# Designing a minibinder against a KTSC domain-containing protein

The target is a KTSC domain-containing protein from *Amycolatopsis azurea*, and the sequence used may be a single domain of it.

Target sequence: GDQRSPQARCPDNRGKLTPSESSPVNRQSVTSTNIASIGYDPQTRTLEIEFHNGRVYQYSGVSEATATALLNAASHGQHFNLYVKDRYTTRRIA

Starting minibinder: GTLKLFNMNLFVGDEPPKQASAPAFKDGEATITIEAPVDPDAEVDADVYPADNLTDEQKAKVEDADVTTTVTVKDGKATATATITDPKGLLLN

A model of the two together, with the target as the first chain:
Amino acid sequence: GDQRSPQARCPDNRGKLTPSESSPVNRQSVTSTNIASIGYDPQTRTLEIEFHNGRVYQYSGVSEATATALLNAASHGQHFNLYVKDRYTTRRIA
Amino acid sequence: GTLKLFNMNLFVGDEPPKQASAPAFKDGEATITIEAPVDPDAEVDADVYPADNLTDEQKAKVEDADVTTTVTVKDGKATATATITDPKGLLLN
């Protein structure tokens, strides 16, 4: 299906995000030696993580509380390893 | 010491990364090895990254280290090896 992000891009520019690349979760850069950016979409319960090599993964079924704890963690990489890694259905998207 | 200043990711195909940390340095060198199963056509990448929350002194030492990473794929197994060299012997004495 078409990407339905309410992005600022006009409909003529948004005519299509590719259907298989659902709109990226809005990510924010983080200070981490392992993780480049983290985003969360509460409507789809999708956590999205970019590593510094450019790979991006989506984690499904992640609660808002879990995502918030990761975003606020003193070490994003350590928190990811303890509470997110290998605990959720995961898909690489980039 | 057992101070772990370096970590490595191994990315195999579309899997999220496997991770390992450097052991103690011996004679100015530390080696990280990660093995993982790999399908024949899968992409394999490895990278080395410093630990989070290092002191400024530790960051300077990490920046002086030499890191060499190799990845081999054989018999359905990917092996990533990182060799970290501390030429001044300052990292983990």
């Amino acid at each position: 299906g078409d990407q339905r992000s309410p992005q600022a891009r006009c409909p003529d520019n948004r005519g299509k995000l590719t259907p298989s690349e659902s709109s990226p979760v809005n990510r924010q850069s983080v200070t981490s030696t392992n993780i480049a950016s983290i985003g969360y979409d509460p409507q789809t319960r999708t956590l999205e993580i970019e590593f510094h090599n450019g790979r991006v993964y989506q984690y499904s079924g992640v609660s808002e509380a879990t995502a918030t704890a990761l975003l606020n963690a003193a070490s994003h990489g350590q928190h990811f390893n303890l509470y997110v890694k290998d605990r959720y259905t995961t898909r690489r998207i980039a | 010491g057992t101070l772990k200043l370096f970590n490595m990711n191994l990315f195999v195909g579309d899997e999220p990364p496997k991770q390992a940390s450097a052991p103690a340095f011996k004679d100015g060198e530390a080696t990280i090895t990660i093995e993982a199963p790999v399908d024949p056509d899968a992409e394999v990448d490895a990278d080395v990254y410093p630990a989070d929350n290092l002191t400024d002194e530790q960051k300077a030492k990490v920046e002086d280290a030499d890191v060499t990473t190799t990845v081999t794929v054989k018999d359905g197994k990917a092996t990533a090896t990182a060799t970290i060299t501390d030429p001044k012997g300052l990292l983990l004495n």

All structures and effects on binding described here are computed, and none has been measured.

## The target's arginines and the surface around its Phe51

The first design makes three swaps in the starting binder, which serves as the baseline: Asp14→Thr, Glu43→Ser and Asp47→Gly. The calculation strongly disfavors it. In the baseline, the binder's loop residue Asp14 forms a salt bridge with target Arg92, and Glu43, in another loop, pairs with both Arg55 and Arg92 of the target. Binder Asp47, in the fourth strand, only grazes target Asn53. The variant has no reliable predicted pose, plausibly because small neutral side chains cannot balance the arginines' charge.

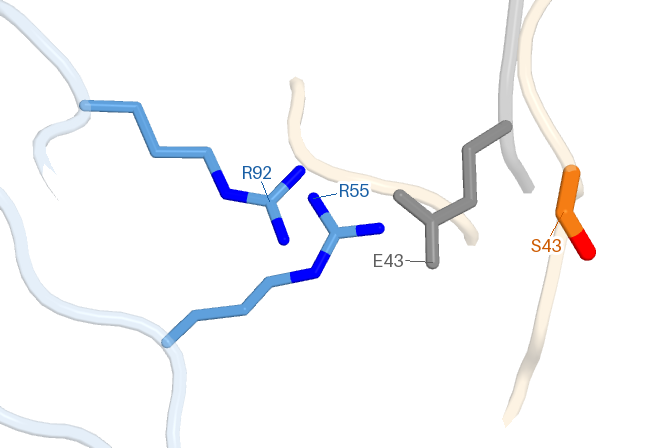
Glu43→Ser near target Arg55 and Arg92, with the variant overlaid on the baseline pose, the old side chain gray, the new one orange and target residues blue. Dashes in these pictures mark polar contacts in a single prediction; the discussion ignores those that don't recur across predictions.

Phe11→Leu with Pro17→Val is expected to hurt binding badly. Binder Phe11, in the first strand, rests against target Phe51, Asn53, Arg55 and Tyr57, and the binder's loop residue Pro17 also lies on that Phe51. The model cannot place the variant with confidence. Both replacements are hydrophobic, which suggests that this aromatic patch needs a particular shape as well as a nonpolar partner.

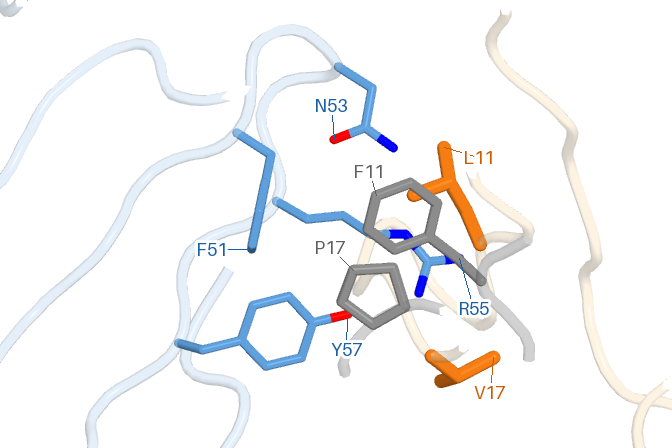
Phe11→Leu and Pro17→Val overlaid on the baseline pose, beside target Phe51, Asn53, Arg55 and Tyr57.

A design combining Phe11→Asn, Gln19→Tyr and Asp52→Thr is heavily disfavored by the calculation. Besides the ring at binder position 11, it alters two hydrogen-bonding residues: Gln19, in the second strand, bonds to target Asn81, and Asp52, in a loop, bonds to target Thr33 and Ser75. With several parts of the interface disturbed and no dependable pose, the blame cannot be divided.

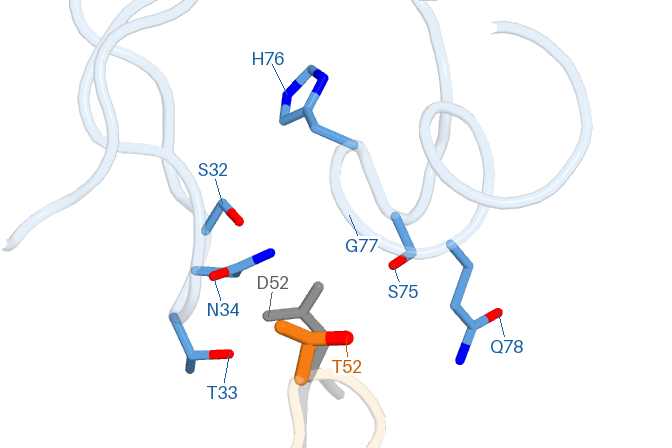
Asp52→Thr overlaid on the baseline pose, among target residues including Thr33 and Ser75.

Met8→Glu, Asp39→Pro and Glu43→Asp together are expected to hurt greatly. Neither Met8, in the binder's first strand, nor its loop residue Asp39 has a steady contact with the target, and the placement of the variant is uncertain. Aspartate keeps the charge at binder position 43 but may be too short to reach both target arginines. The other swaps could also disturb the binder's own fold.

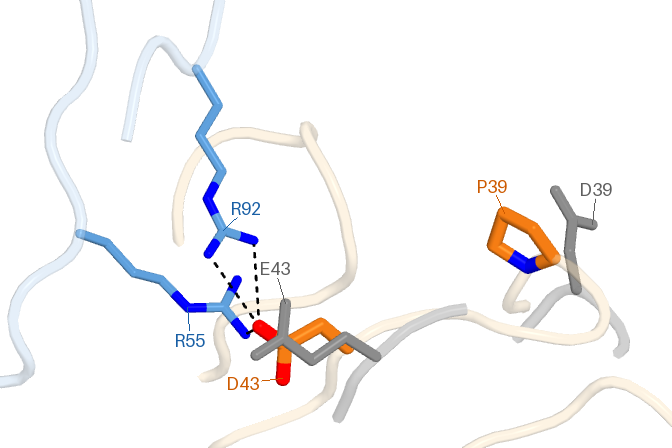
Glu43→Asp and Asp39→Pro, shown with target Arg55 and Arg92.

For Phe11→Leu, Pro16→Arg and Glu43→Met, the calculation is again very unfavorable. Binder Pro16 is a loop residue lying against target Tyr57 and Thr90. No convincing complex emerges. The design gives up both the aromatic ring and an acid while adding positive charge near an already basic surface, and any of these could contribute.

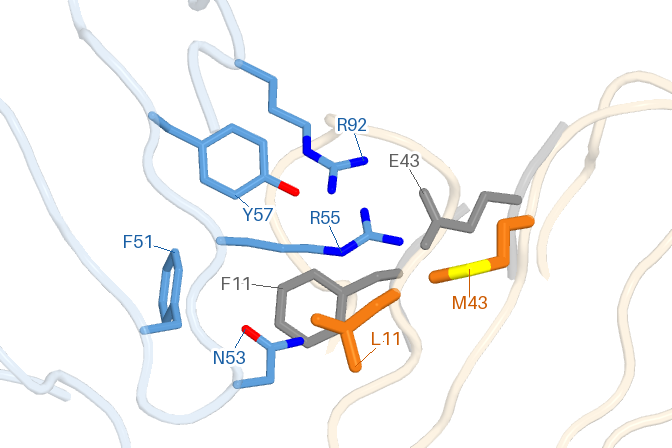
Glu43→Met and Phe11→Leu overlaid on the baseline pose, with target Phe51, Arg55, Tyr57 and Arg92.

The next design carries Phe11→His, Gln19→Asn and Ala51→Ser, and it is strongly disfavored by the calculation. Histidine keeps a flat ring at binder position 11, though a smaller and more polar one, and asparagine shortens the side chain that reaches target Asn81. The binder's loop residue Ala51 only brushes target Thr33. The pose is unresolved, so a poorer fit against target Phe51 and Tyr57 remains an inference.

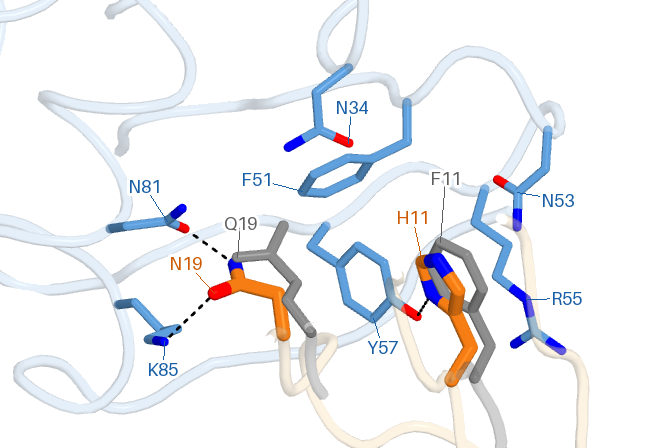
Phe11→His and Gln19→Asn, with target residues including Phe51, Tyr57 and Asn81.

## The binder's fourth strand and its neighboring loops

Asp45→Tyr, Tyr49→Thr and Pro50→His are expected to do substantial harm. In the binder's fourth strand, Asp45 forms a salt bridge with target Arg55, and Tyr49 covers target Thr33 and Asn34. Binder Pro50, just past the strand, sits against that Thr33 and hydrogen-bonds to it through the backbone. The variant finds no trustworthy pose. Losing a broad ring and a rigid proline together may leave this target loop without a matching surface.

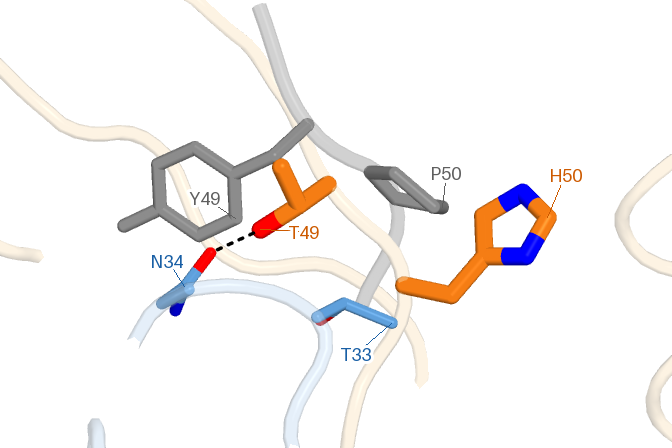
Tyr49→Thr and Pro50→His beside target Thr33 and Asn34.

The calculation sharply disfavors Asp14→Glu, Gln19→Arg and Glu43→Ala. The binder keeps an acid at position 14, although a longer one, and loses the acid spanning target Arg55 and Arg92. It also gains a positive charge where its Gln19 meets target Asn81. Poorer charge matching is a reasonable explanation, but there is no credible pose to check it against.

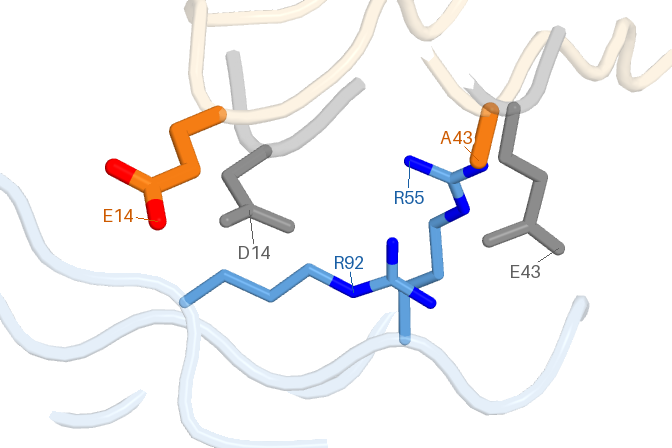
Asp14→Glu and Glu43→Ala overlaid on the baseline pose, near target Arg55 and Arg92.

Pairing Glu43→Asp with Tyr49→Val is expected to hurt considerably. Here the new contacts can be read: binder Asp43 keeps the salt bridge to target Arg55 but loses the one to Arg92, and binder Val49 still touches target Thr33 and Asn34. Binder Asp52 even gains hydrogen bonds to target Ser32 and the backbone of His76. Those gains evidently do not compensate, perhaps because both new side chains are smaller and fill the interface less well.

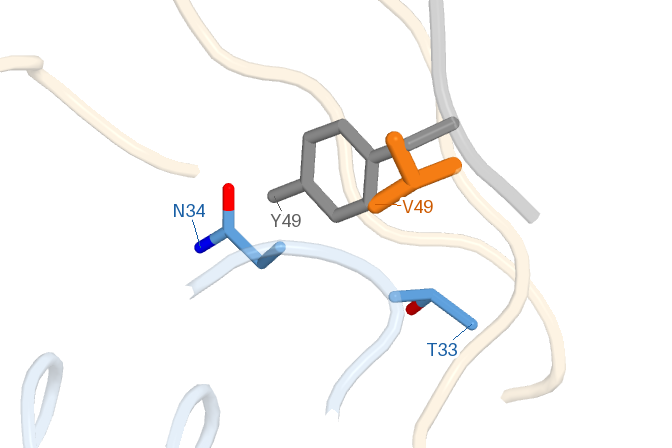
Tyr49→Val beside target Thr33 and Asn34.

## The binder's periphery and its first strand

Thr2→Ala with Thr68→Asp is favored by the calculation, and this design becomes the baseline. Binder position 2 lies in a loop and position 68 in the fifth strand, and neither contacts the target steadily before or after the swaps. The contacts therefore do not explain the gain. An effect on the binder's fold or overall charge is possible.

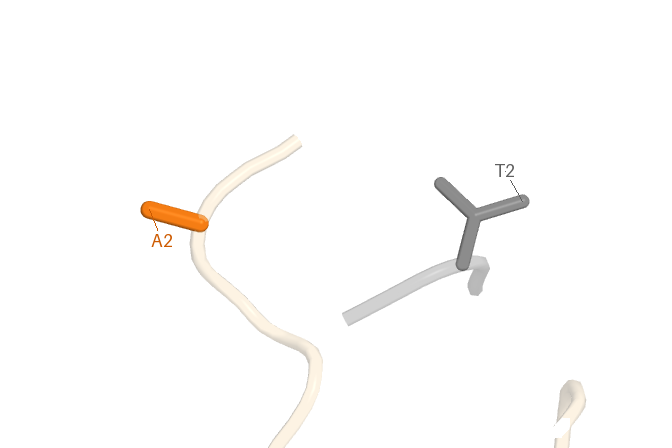
Thr2→Ala, with the earlier binder overlaid on the new pose and no target residue close enough to draw.

On this baseline, Asn9→Asp, Val12→Ile and Asp47→Asn are expected to hurt severely. Yet little changes at the interface. In the binder's first strand, Asp9 keeps the hydrogen bond to target Asn34, and Ile12 skims target Arg55 as valine did. Binder position 47 trades a faint contact with target Asn53 for one with Thr33, while binder Tyr49 gains a hydrogen bond to target Asn34. These contacts do not account for so large a loss, although relocating a negative charge may matter.

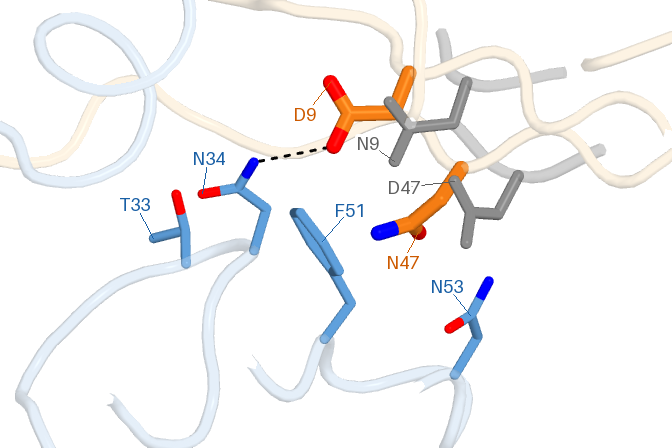
Asn9→Asp and Asp47→Asn, with target Thr33, Asn34, Phe51 and Asn53.

A design with Gly13→Lys, Asp14→Glu and Asp52→Glu is strongly disfavored by the calculation. The backbone of the binder's loop residue Gly13 hydrogen-bonds to target Arg55 and Arg92, so lysine brings bulk and positive charge close to both. The other swaps preserve charge but lengthen acids that fit closely against target Arg92 and Ser75, respectively. No reliable pose is found, and crowding or repulsion could be responsible.

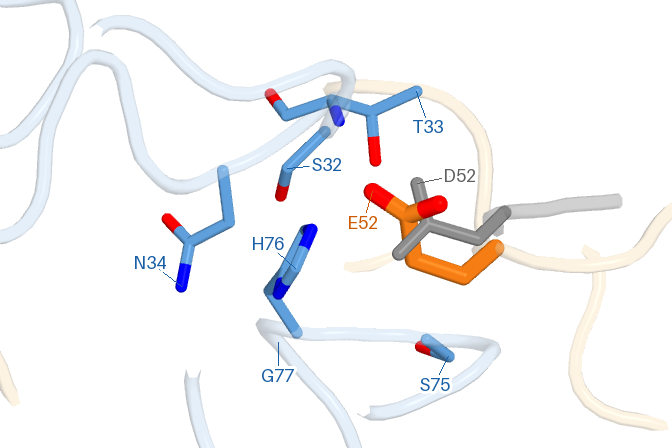
Asp52→Glu overlaid on the baseline pose, among target residues including Thr33, Ser75 and Gly77.

Substantial harm is also expected from Phe11→Glu, Asp14→Gln and Asp52→Ser. A charged side chain replaces the binder's ring against target Phe51 and Tyr57, while the aspartates facing target Arg92 and Ser75 become neutral. The model cannot settle on a complex. An acid at binder position 11, despite the nearby target Arg55, apparently does not make up for these losses.

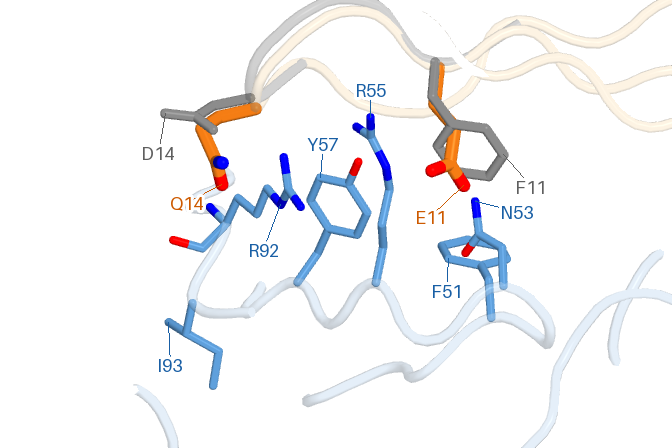
Phe11→Glu and Asp14→Gln overlaid on the baseline pose, with target Phe51, Arg55, Tyr57 and Arg92.

## Around the target's Asn53 and Thr33

Pro37→Glu, Asp45→Gln and Ala51→Pro are expected to help, and all three pass into the baseline. Binder position 45 gives up its salt bridge with target Arg55 and rests against target Asn53, to which binder Asp47 now forms a hydrogen bond. Binder Asp52 adds a bond to target Ser32, and binder Gln19 touches target Asn81 without its former hydrogen bond. Glu37, in the binder's third strand, has no steady target contact, and its Pro51 still only grazes target Thr33.

The proline may stiffen the loop leading to binder Asp52, though no single swap can take the credit. The result does show that the salt bridge at binder position 45 is dispensable in this setting.

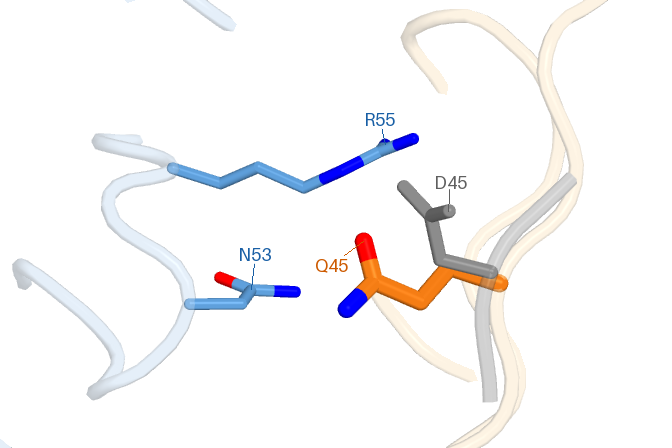
Asp45→Gln beside target Asn53 and Arg55.

The calculation heavily disfavors Asp14→Glu, Tyr49→Val and Asp52→Leu. In the current baseline, binder Asp52 hydrogen-bonds to target Ser32, Thr33 and Ser75 and to the backbone of Thr33 and Gly77. A leucine side chain can make no such bonds. The design also removes binder Tyr49's hydrogen bond to target Asn81 and lengthens the acid facing target Arg92. Its pose is uncertain, but leaving the target's polar groups without a partner is a likely cost.

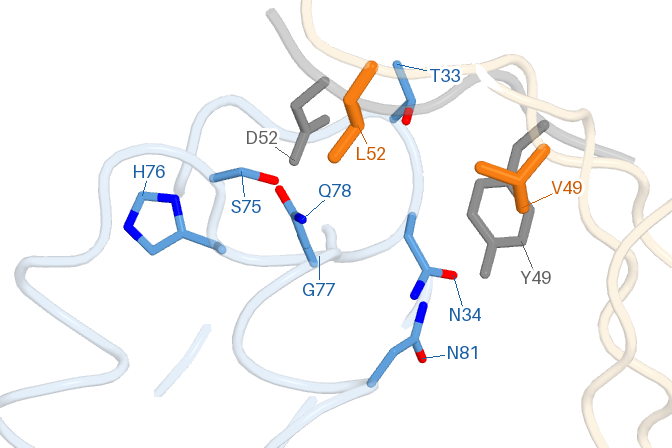
Asp52→Leu and Tyr49→Val overlaid on the baseline pose, with target Thr33, Asn34, Ser75 and Asn81.

Asp14→Asn, Glu43→Arg and Asp47→Ala are expected to hurt markedly. They remove the binder's salt bridges to target Arg55 and Arg92, introduce a like charge beside those arginines, and delete the side chain that bonds to target Asn53. No dependable complex is predicted, consistent with this basic patch preferring acidic partners.

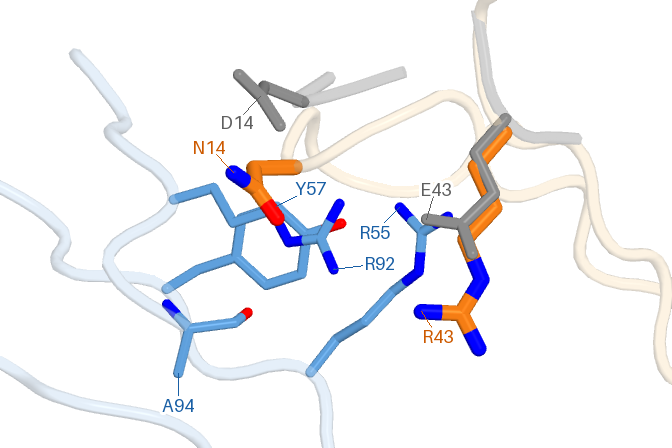
Glu43→Arg and Asp14→Asn overlaid on the baseline pose, near target Arg55, Tyr57 and Arg92.

## The binder loop beside the target's Tyr57

Glu15→Ala, Pro16→Ala and Asp47→Thr form a design that the calculation disfavors. Binder Ala15 retains the hydrogen bond to target Tyr57, as one would expect for a bond made by the backbone. Binder Ala16 still touches target Thr90 but no longer reaches Tyr57. Binder Thr47 loses the hydrogen bond to target Asn53, and although binder Gln45 picks one up, binder Gln19 slips off target Asn81. The loss may reflect contacts surrendered with little in return.

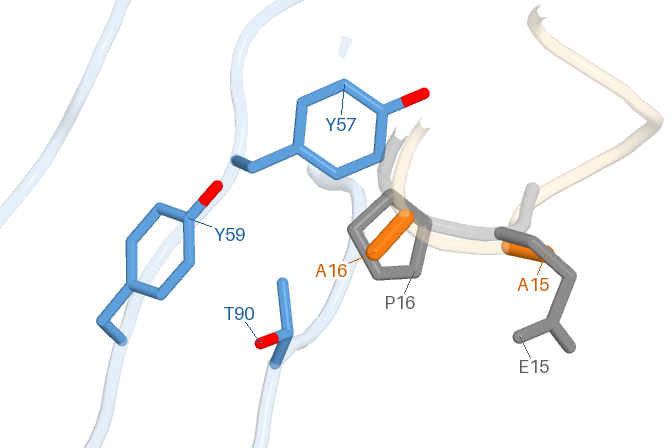
Pro16→Ala and Glu15→Ala, with target Tyr57, Tyr59 and Thr90.

Pro16→Glu, Lys18→Arg and Asp64→Ser are favored by the calculation and enter the baseline. Binder Glu16 leaves target Tyr57 and Thr90, lies along target Lys85, and hydrogen-bonds to target Tyr59 and the backbone of Asp86. This brings it near the like charge of that Asp86, which the lysine may offset. Elsewhere, binder Gln19 loses contact with target Lys85, and binder Asp52 loses its bonds to target Ser32 and Gly77.

Neither Arg18, in the binder's second strand, nor Ser64, in its helix, contacts the target steadily. The new bonds of binder Glu16 are thus the most visible explanation, though the swap is not tested alone.

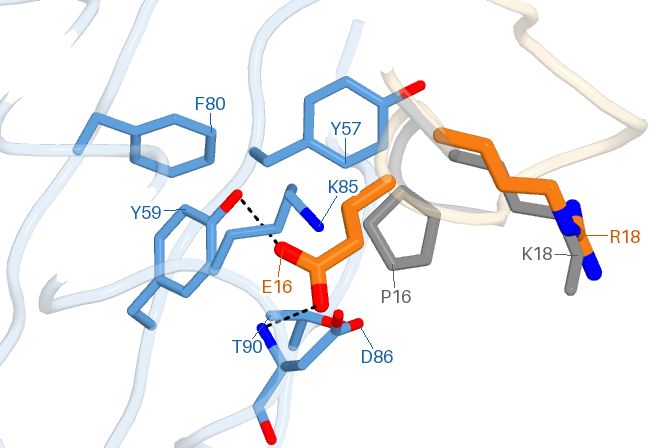
Pro16→Glu and Lys18→Arg, with target residues including Tyr59, Lys85 and Asp86.

Glu16→Gln, Tyr49→Gln and Pro50→Ser are expected to hurt a great deal. Glutamine preserves the length of binder Glu16 but removes its charge beside target Lys85. The other swaps replace the binder's rings against target Thr33 and Asn34 with more flexible polar side chains. The variant cannot be placed reliably, and either region could be the cause.

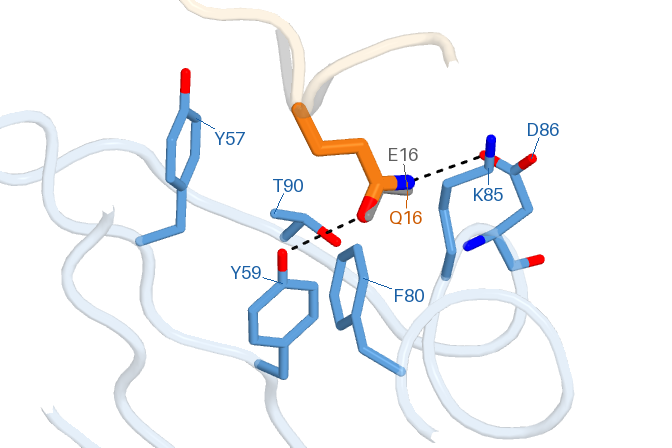
Glu16→Gln, with target residues including Tyr59, Lys85 and Asp86.

## What the target wants from a binder

The best design carries Thr2→Ala, Pro16→Glu, Lys18→Arg, Pro37→Glu, Asp45→Gln, Ala51→Pro, Asp64→Ser and Thr68→Asp. The calculation favors it strongly over the start and models its interface with confidence.

Its sequence: GALKLFNMNLFVGDEEPRQASAPAFKDGEATITIEAEVDPDAEVQADVYPPDNLTDEQKAKVESADVDTTVTVKDGKATATATITDPKGLLLN

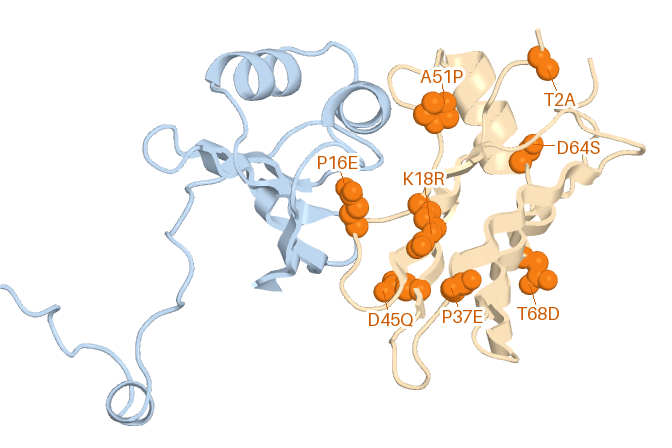
The whole final complex, with the target pale blue, the binder pale orange and side chains that differ from the start as orange spheres.

Because every design changes several residues, the preferences at single positions are inferences. The predictions favor a hydrophobic aromatic ring, binder Phe11, against target Phe51 and Tyr57, with binder Pro17 alongside. They also favor acids facing target Arg55 and Arg92, specifically binder Asp14 and Glu43, although the latter pairs only with Arg55 in the best design. Binder Gly13 and Glu15 add backbone hydrogen bonds nearby.

At the target loop bearing Thr33 and Asn34, the predictions favor the rings of binder Tyr49 and Pro50, the amide of its Asn9 and the short carboxylate of its Asp52, which also reaches target Ser75. Binder positions 16 and 45 have more latitude: Glu16 suits target Tyr59 and Lys85, while neutral Gln45 sits with Asp47 at target Asn53.

The predictions argue against smaller or polar replacements for binder Phe11, positive charge near the target's arginines, and trimming binder Tyr49. Even conservative changes deserve caution, since every design that alters the length or charge of binder Asp14, Glu43, Asp47 or Asp52 is disfavored by the calculation.